# Redesigning a minibinder against a DUF4440 protein

The target was a DUF4440 domain-containing protein from Chitinophaga.

Target sequence: MVKAVFADNAILQTISGKQEGAPVLVTGSLQQFLRAVGAPHTDVWDERITFERIMVDGALASVWTPYRFYLNEKFSHCGVNSFQLMKSASGWKIIYLVDTRYSSGLLPSRK

Starting binder sequence: QKKLIESSSGVLSAYVIIYYPEENEGGSAEALKKLLEKKATARLLADKKGEVRLIVYFPEEDEEYDFIISNQ

Modelled complex:
């Protein structure tokens, strides 16, 4: 069930904004995350999103979701998720996901 | 554990993008676009035992869809 939402070899990345210096691109492991989500862990993971953009061209879709993430009901971080989807024979699957991440209350200006 | 959580925020949200349209609207492009057009909000909860709950809310209709996603 959990693996059904990602295409095989889907790429997961995070753009981590440090206060000084250039942003850092980190590549995650889909397999490690899928195992962790379904296993016992110390905190309740709580992600809350809205939808800002959804664009579709044939078998390609792009989805843009602002998010806030909480651990045991306490704010952890926020940012935006950028998804790229492909419509396969078995439905829409995620082929690429990158997010931004801000862990302080100091968010970049959005206007 | 916390590093994994911080590295994987969007993975939980993937369930909303894929699972909800497949389960409720037949997985069409229109089903996907409905999330934006109807101003849906969503919440993904993974409890300490690893059970994932997906909650999708459509404010204009005042409708809530609540799913348990099992890893079994």
């Amino acid at each position: 069930m959990v693996k059904a939402v990602f295409a095989d070899n889907a790429i997961l990345q995070t753009i981590s904004g440090k206060q000084e210096g250039a942003p850092v691109l980190v590549t995650g492991s889909l397999q490690q995350f899928l195992r962790a989500v379904g296993a016992p862990h110390t905190d309740v993971w709580d992600e809350r999103i809205t939808f800002e953009r959804i664009m579709v061209d044939g078998a390609l879709a792009s989805v843009w979701t602002p998010y806030r993430f909480y651990l045991n009901e306490k704010f952890s971080h926020c940012g935006v998720n950028s998804f790229q989807l492909m419509k396969s024979a078995s439905g829409w699957k995620i082929i690429y996901l990158v997010d931004t991440r801000y862990s302080s209350g100091l968010l970049p200006s959005r206007k | 554990q916390k590093k994994l959580i911080e590295s994987s925020s969007g993975v939980l949200s993937a369930y909303v993008i894929i699972y909800y349209p497949e389960e409720n609207e037949g997985g069409s492009a229109e089903a996907l676009k409905k999330l934006l057009e109807k101003k849906a909000t969503a919440r993904l909860l993974a409890d300490k035992k690893g059970e994932v709950r997906l909650i999708v809310y459509f404010p204009e209709e005042d409708e809530e869809y609540d799913f348990i996603i099992s890893n079994q």

All structures and binding outcomes here were predicted by computer, and none was measured in an experiment.

## Design 1

The starting binder, the first template, received valine in place of Ala14, lysine in place of Leu32, glutamate in place of Ala42 and glutamate in place of Gln72. On the target, the first two had touched Phe6 and Ile54 respectively, the third had paired backbones with Ile49, and the last had grazed Met1.

Predicted binding placed this design far below the template. No reliable pose emerged. Charges beside the target's isoleucines may have been costly, but no edit could be singled out.

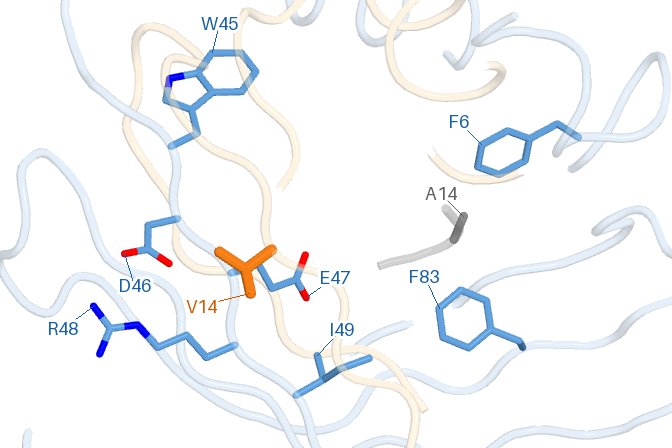
Valine in place of Ala14, laid onto the template's pose with target Phe6, Ile49 and Phe83, showing the old side chain gray, the new one orange and the target's residues blue. These views use one predicted model apiece and draw its polar contacts as dashes; the text counts only contacts that most of the models share.

## Design 2

Methionine went in place of Lys48, a loop residue that had made a backbone hydrogen bond with target His41 and lain along target Thr42, Asp43 and Val44.

This was best read as a neutral edit for predicted binding. Methionine kept the hydrogen bond and the contact with target Thr42, suggesting that lysine's charge contributed little.

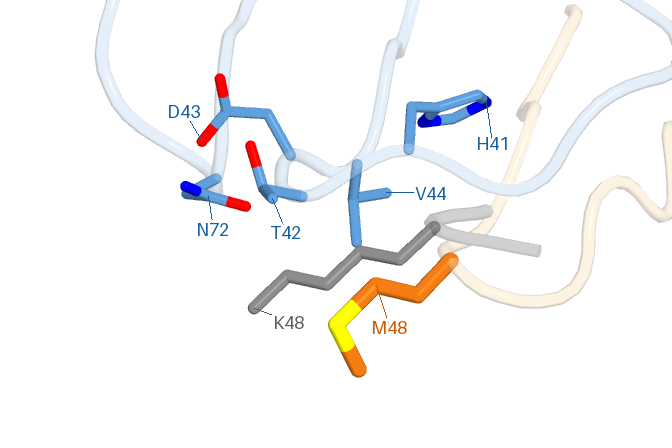
Methionine in place of Lys48, with target His41 through Val44.

## Design 3

Asparagine went in place of Ser8, which had rested against target Phe33 from the binder's first helix.

With this edit, predicted binding held steady. Asparagine still met target Phe33, as binder Ile5 now did too. One small polar side chain apparently served as well as the other.

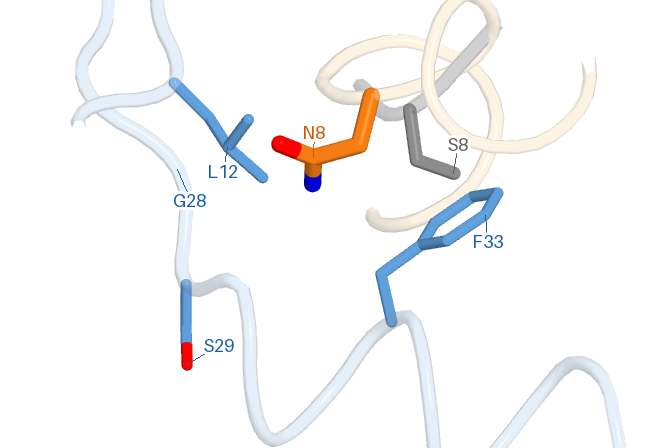
Asparagine in place of Ser8, with target Leu12, Ser29 and Phe33.

## Design 4

Threonine went in place of Val52, a second-strand residue that had only brushed target Val37.

The prediction placed this design level with the template. The contact remained marginal, which probably explained why a hydroxyl could replace a methyl group without penalty.

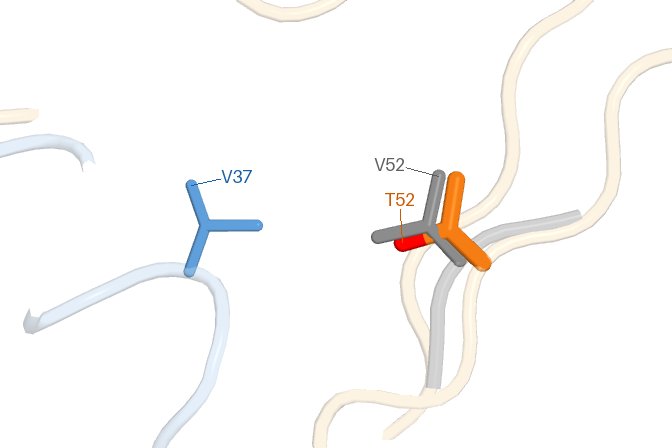
Threonine in place of Val52, with target Val37.

## Design 5

This design had leucine in place of Val16, phenylalanine in place of Leu32, proline in place of Ala42 and asparagine in place of Lys48. Binder Val16 and Leu32 had touched target Ile49 and Ile54 respectively, while binder Ala42 and Lys48 had made backbone bonds with target Ile49 and His41.

The set amounted to a large downgrade to predicted binding, with no dependable pose. Proline was a plausible culprit, since it lacks the amide hydrogen used in strand pairing, but it was not tested alone.

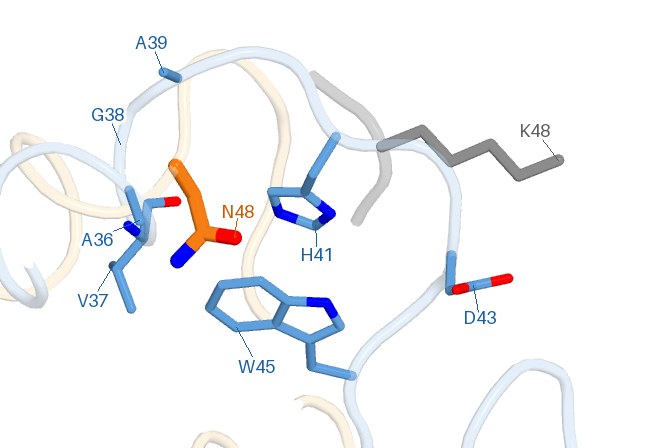
Asparagine in place of Lys48, laid onto the template's pose with target His41, Asp43 and Trp45.

## Design 6

Arginine went in place of Glu6, a first-helix residue that had leaned on target Arg101 and hydrogen-bonded to it through the backbone.

With the charge reversed, modelled binding stayed about the same. The packing against target Arg101 disappeared, but the backbone bond survived, so the side chain seemed dispensable.

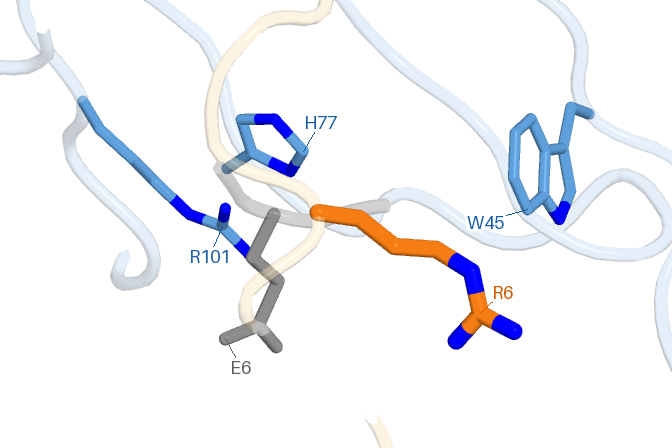
Arginine in place of Glu6, with target Trp45, His77 and Arg101.

## Design 7

The edits were aspartate in place of Glu6, lysine in place of Ala14, lysine in place of Ala42 and methionine in place of Leu45. The old residues had contacted target Arg101, Phe6, Ile49 and Asp46, in that order.

Computed binding put the design far below the template, and its pose was unresolved. Long, charged lysines may have fitted poorly where alanines had faced hydrophobic groups, although the other edits could have contributed.

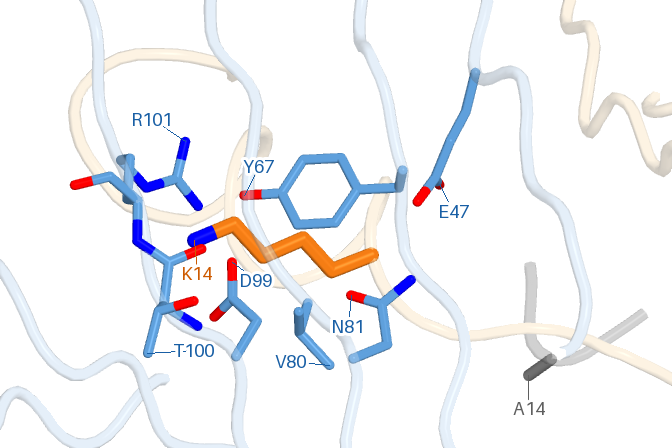
Lysine in place of Ala14, laid onto the template's pose with target Glu47, Asn81 and Asp99.

## Design 8

Isoleucine went in place of Leu44, whose backbone in the binder's first strand had paired with that of target Glu47.

This counted as an upgrade to predicted binding, and the design became the template. Isoleucine kept the pairing and added side-chain contact with target Ile49. Residues branched at the beta carbon favor strands, so it may have both steadied the strand and improved the fit. Farther away, binder Ile18, Tyr19 and Glu22 gained contacts with target Lys3.

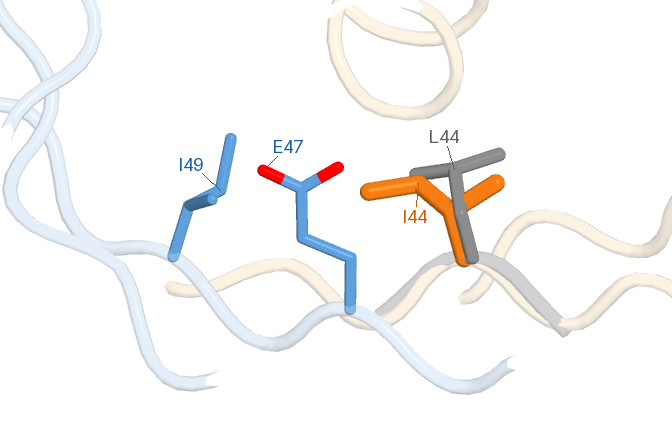
Isoleucine in place of Leu44, with target Glu47 and Ile49.

## Design 9

Asparagine went in place of Ser7, a first-helix residue whose backbone had hydrogen-bonded to target Thr14.

With this edit, expected binding held steady, and the template stayed. The bond persisted, as suited an interaction that did not use the binder's side chain.

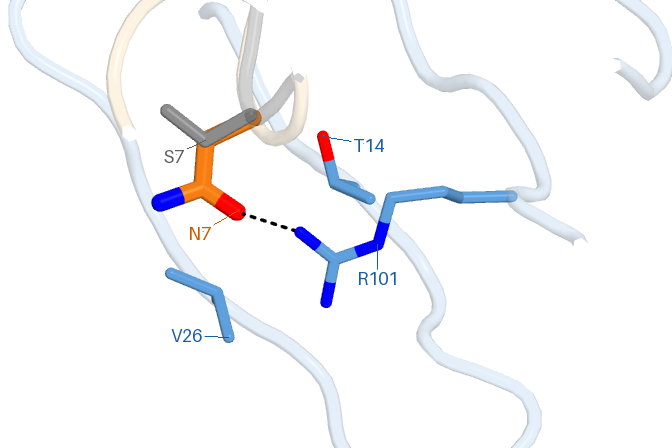
Asparagine in place of Ser7, with target Thr14, Val26 and Arg101.

## Design 10

This design combined asparagine in place of Ser7, proline in place of Gly10, serine in place of Glu22 and lysine in place of Leu36. Binder Ser7 had bonded to target Thr14, and Gly10, in a binder loop, had skimmed target Glu47, Asn81, Phe83 and Leu97. Binder Glu22 had touched target Lys3, and binder Leu36 had lain across target Glu52 through Ile54.

The prediction placed it above the template, and all four edits were carried forward. Binder Pro10 nestled against target Phe33, Val37 and Trp45, while its neighbor Val11 gained target Phe83 and Leu97. Binder Lys36 added target Phe51 to the leucine's contacts, whereas binder Asn7 lost its bond and Ser22 had no lasting partner. Proline may have stiffened the loop while covering a hydrophobic patch, but its share of the gain was not isolated.

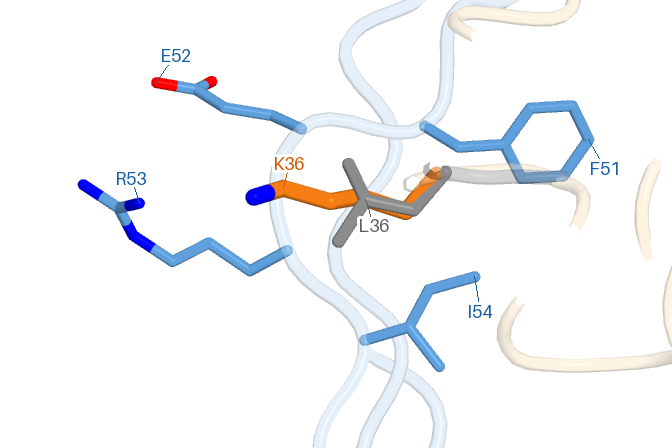
Lysine in place of Leu36, with target Phe51 through Ile54.

## Design 11

The edits were tryptophan in place of Asn7, alanine in place of Gly27, proline in place of Ala29 and leucine in place of Ile44. Binder Asn7 and Ala29 had made only glancing contacts. The glycine's backbone had bonded to target Lys87 and Trp92, and the isoleucine had engaged target Glu47 and Ile49.

Together they were a large downgrade to modelled binding. The tryptophan reached target Leu12 and Gly28, and the proline met target Val56, Ala61 and Trp92. However, the glycine's bonds vanished and leucine gave up target Ile49, undoing an earlier gain. Such losses probably outweighed the added packing.

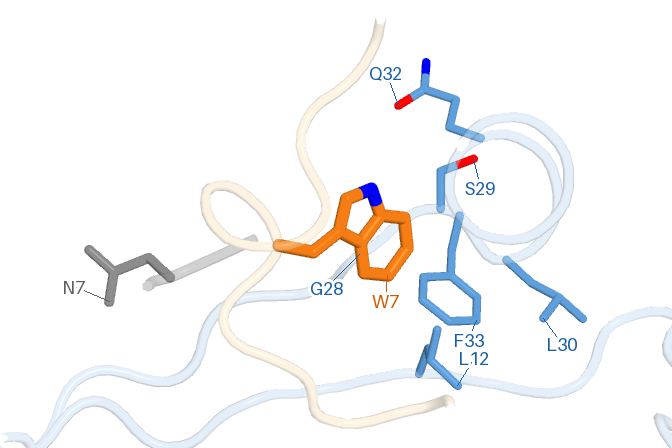
Tryptophan in place of Asn7, with the old binder laid onto the new pose beside target Leu12, Gly28 and Phe33.

## Design 12

This design had alanine in place of Leu32, arginine in place of Lys33, tyrosine in place of Ala46 and arginine in place of Lys49. Binder Leu32 had touched target Ile54 and Leu85, and binder Lys33 target Val56. Binder Ala46 had paired with target Trp45, while binder Lys49 had grazed target Gly38.

With these edits, predicted binding weakened sharply. Tyrosine added contacts with target Val37 and His41, but alanine no longer reached target Leu85, and neither arginine held a firm contact. Binder Pro10 also left target Phe33 and Trp45, so poorer hydrophobic packing may have been responsible.

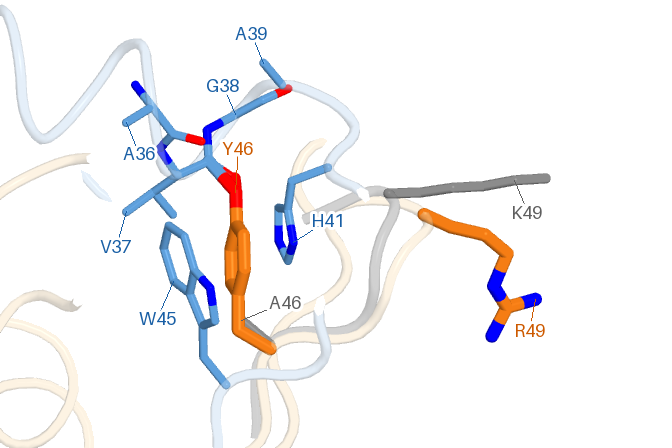
Tyrosine in place of Ala46 and arginine in place of Lys49, with target Val37, Gly38, His41 and Trp45.

## Design 13

The edits were asparagine in place of Ser9, arginine in place of Tyr15, threonine in place of Leu32 and glutamate in place of Lys48. On the target, the serine had touched Phe69; the tyrosine Val5, Phe33 and Val37; the leucine Ile54 and Leu85; and the lysine His41, Thr42 and Val44.

Computed binding fell far below that of the template. The pose shifted, and arginine lay among target Phe6, Phe83, Ile94 and Leu97, probably an unfavorable setting for a charge. Binder Leu12 also lost its hold on target Glu47, though the shift could not be traced to one edit.

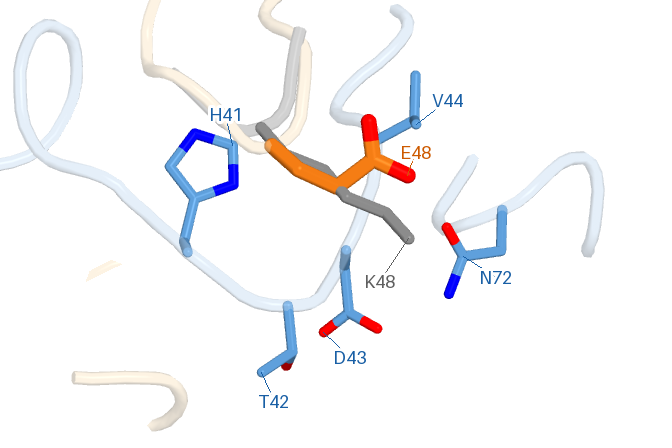
Glutamate in place of Lys48, with target His41 through Val44.

## Design 14

This design had alanine in place of Ile18, lysine in place of Tyr19, glycine in place of Asp47 and phenylalanine in place of Lys48. In the second helix, the isoleucine had touched target Val5, Trp92, Lys93 and Ile94, and the tyrosine target Lys3 and Val5. The other two had made backbone bonds to target His41.

The combination was a large downgrade to expected binding. Alanine retained only target Val5, the new lysine found no stable partner, and glycine lost the aspartate's bond, although phenylalanine kept its own. Stripping hydrophobic surface from the helix likely contributed.

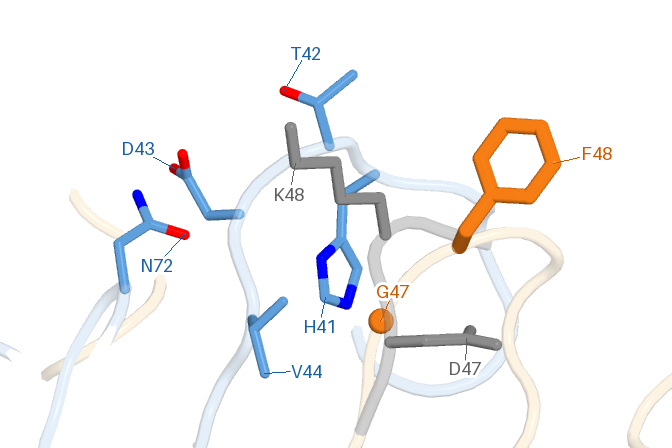
Phenylalanine in place of Lys48 and glycine in place of Asp47, with target His41 through Val44.

## Design 15

The sole edit was phenylalanine in place of Ile18, which had sat among target Val5, Trp92, Lys93 and Ile94.

With this edit, predicted binding weakened. The ring kept those partners and added target Leu85, but binder Val11, Tyr15 and Gly27 lost their links to target Phe83, Val5 and Lys87 respectively. The bulkier residue may have nudged the helix out of its best fit.

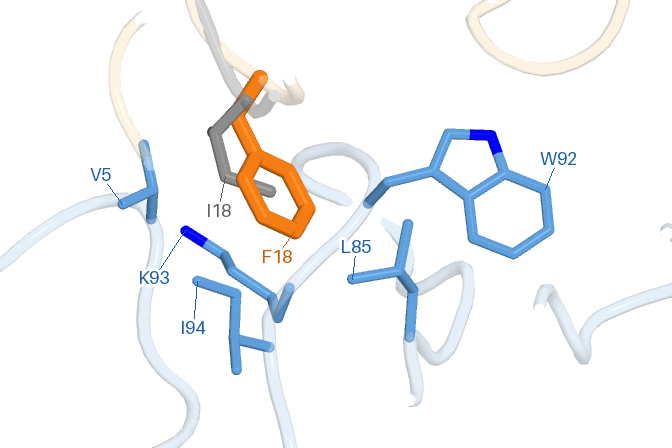
Phenylalanine in place of Ile18, with target Val5, Leu85, Trp92 and Ile94.

## Design 16

Arginine went in place of Ala46, a first-strand residue that had touched target Trp45 and paired with its backbone.

The prediction placed this design level with the template, which was retained. Arginine kept both interactions and bonded to the backbones of target Val37 and Ala39, while binder Asp47 lost its bond to target His41. Gains and losses may have cancelled.

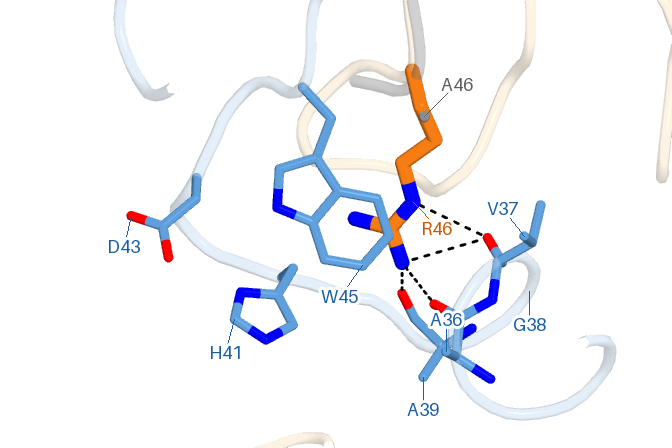
Arginine in place of Ala46, with target Val37, Ala39 and Trp45.

## Design 17

The edits were phenylalanine in place of Ile18, isoleucine in place of Leu32, tryptophan in place of Asp47 and tryptophan in place of Gly50. In order, the old residues had occupied the patch by target Val5 and Trp92, touched target Ile54 and Leu85, bonded to target His41, and brushed target Val37 and His41.

This amounted to a large downgrade to computed binding. Binder Ile32 missed target Leu85, binder Trp47 traded the bond for contact with target Val44, and binder Trp50 remained peripheral. Phenylalanine alone had cost less, so the other edits probably deepened the loss.

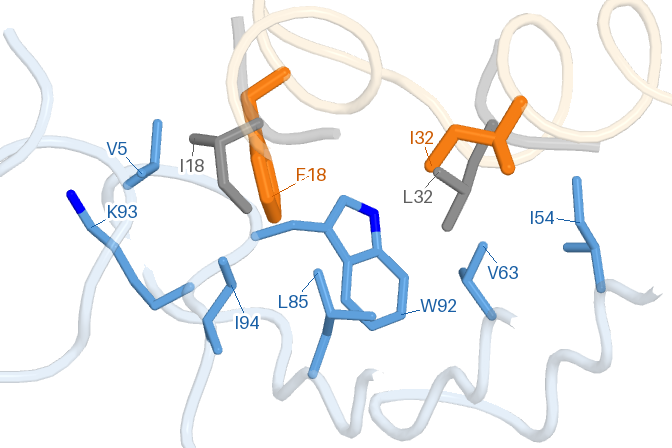
Phenylalanine in place of Ile18 and isoleucine in place of Leu32, with target Val5, Ile54, Leu85 and Trp92.

## Design 18

Valine went in place of Ile18, the helix residue facing target Val5, Trp92, Lys93 and Ile94.

With this edit, modelled binding held steady, and the template was kept. Valine touched just target Val5 and Ile94. A compact, branched hydrophobic residue bridging those two appeared sufficient.

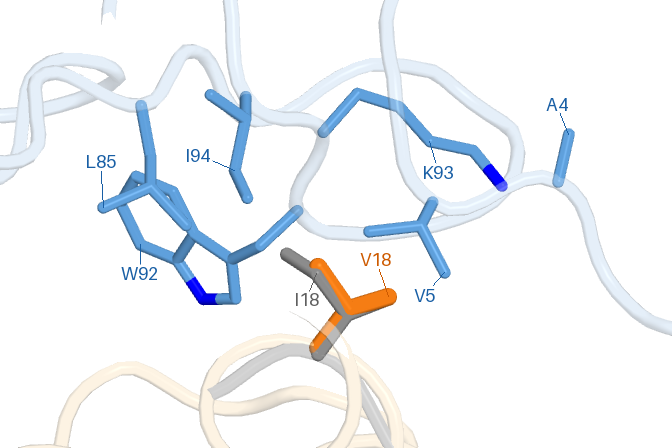
Valine in place of Ile18, with target Val5, Trp92 and Ile94.

## Design 19

This design had serine in place of Ala14, tryptophan in place of Ile18, alanine in place of Tyr19 and leucine in place of Ala42. Binder Ala14 had sat loosely near target Phe6, and binder Ile18 had spanned target Val5 and Trp92 through Ile94. The tyrosine had covered target Lys3 and Val5, and binder Ala42 had met target Ile49 and Phe51.

Predicted binding placed it far below the template. Serine touched target Phe6 and leucine preserved the strand contacts, but tryptophan kept only target Val5, and the new alanine had no steady partner. An oversized residue at position 18, the missing tyrosine or both may have unseated the helix.

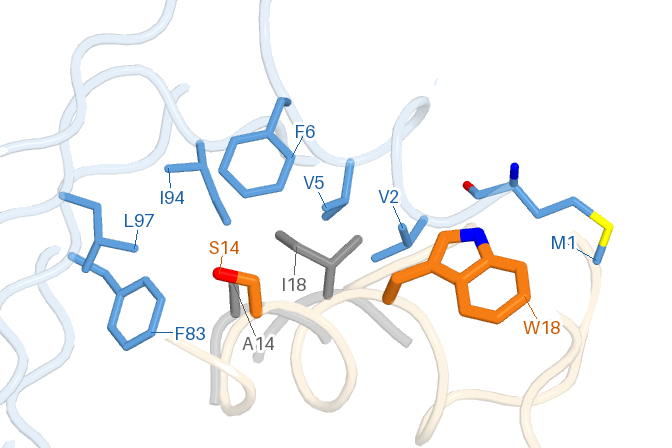
Tryptophan in place of Ile18 and serine in place of Ala14, with target Val5, Phe6, Phe83 and Ile94.

## What the predictions favored

Design 10 had the best predicted binding. It differed from the starting binder by carrying Asn7, Pro10, Ser22, Lys36 and Ile44.

Final binder sequence: QKKLIENSSPVLSAYVIIYYPSENEGGSAEALKKLKEKKATARILADKKGEVRLIVYFPEEDEEYDFIISNQ

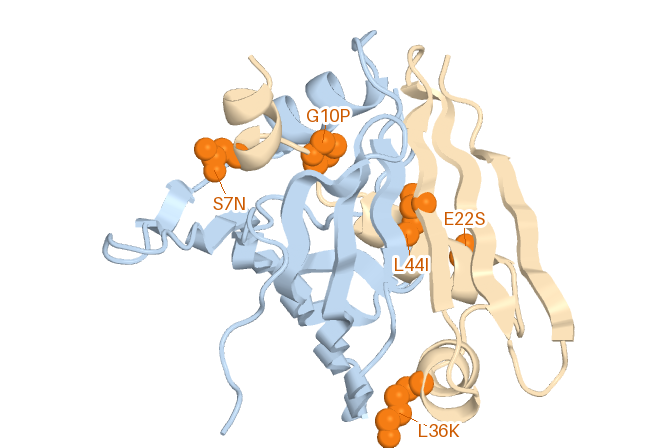
The final complex, with the target pale blue, the binder pale orange and the side chains that differ from the start as orange spheres.

The predictions favored a binder strand paired with the target's, with binder positions 42, 44 and 46 bonded to target Ile49, Glu47 and Trp45. Isoleucine was preferred to leucine at 44, and either alanine or arginine served at 46. Backbone bonds from binder Gly27, Asp47 and Lys48 extended the interface.

They also favored closely fitted hydrophobic side chains. Binder position 18 suited isoleucine or valine. The best design had Tyr15 and Tyr19 over target Val5, Ile17 against target Phe51, Phe83 and Leu85, and Leu32 between target Ile54 and Leu85. Its Pro10 and Val11 covered the patches around target Trp45 and Phe83, and every later design with weaker predicted binding lost contact there. Single edits at binder positions 6, 7, 8, 48 and 52 made little difference.

The clearest thing to avoid was a large aromatic residue at binder position 18. Less certainly, because the edits came in groups, the predictions disfavored charges at binder positions 14, 15, 32 and 42, proline in the pairing strand, and replacement of Tyr19, Gly27 or Leu32. Extra local contacts did not reliably improve predicted binding when packing elsewhere was lost.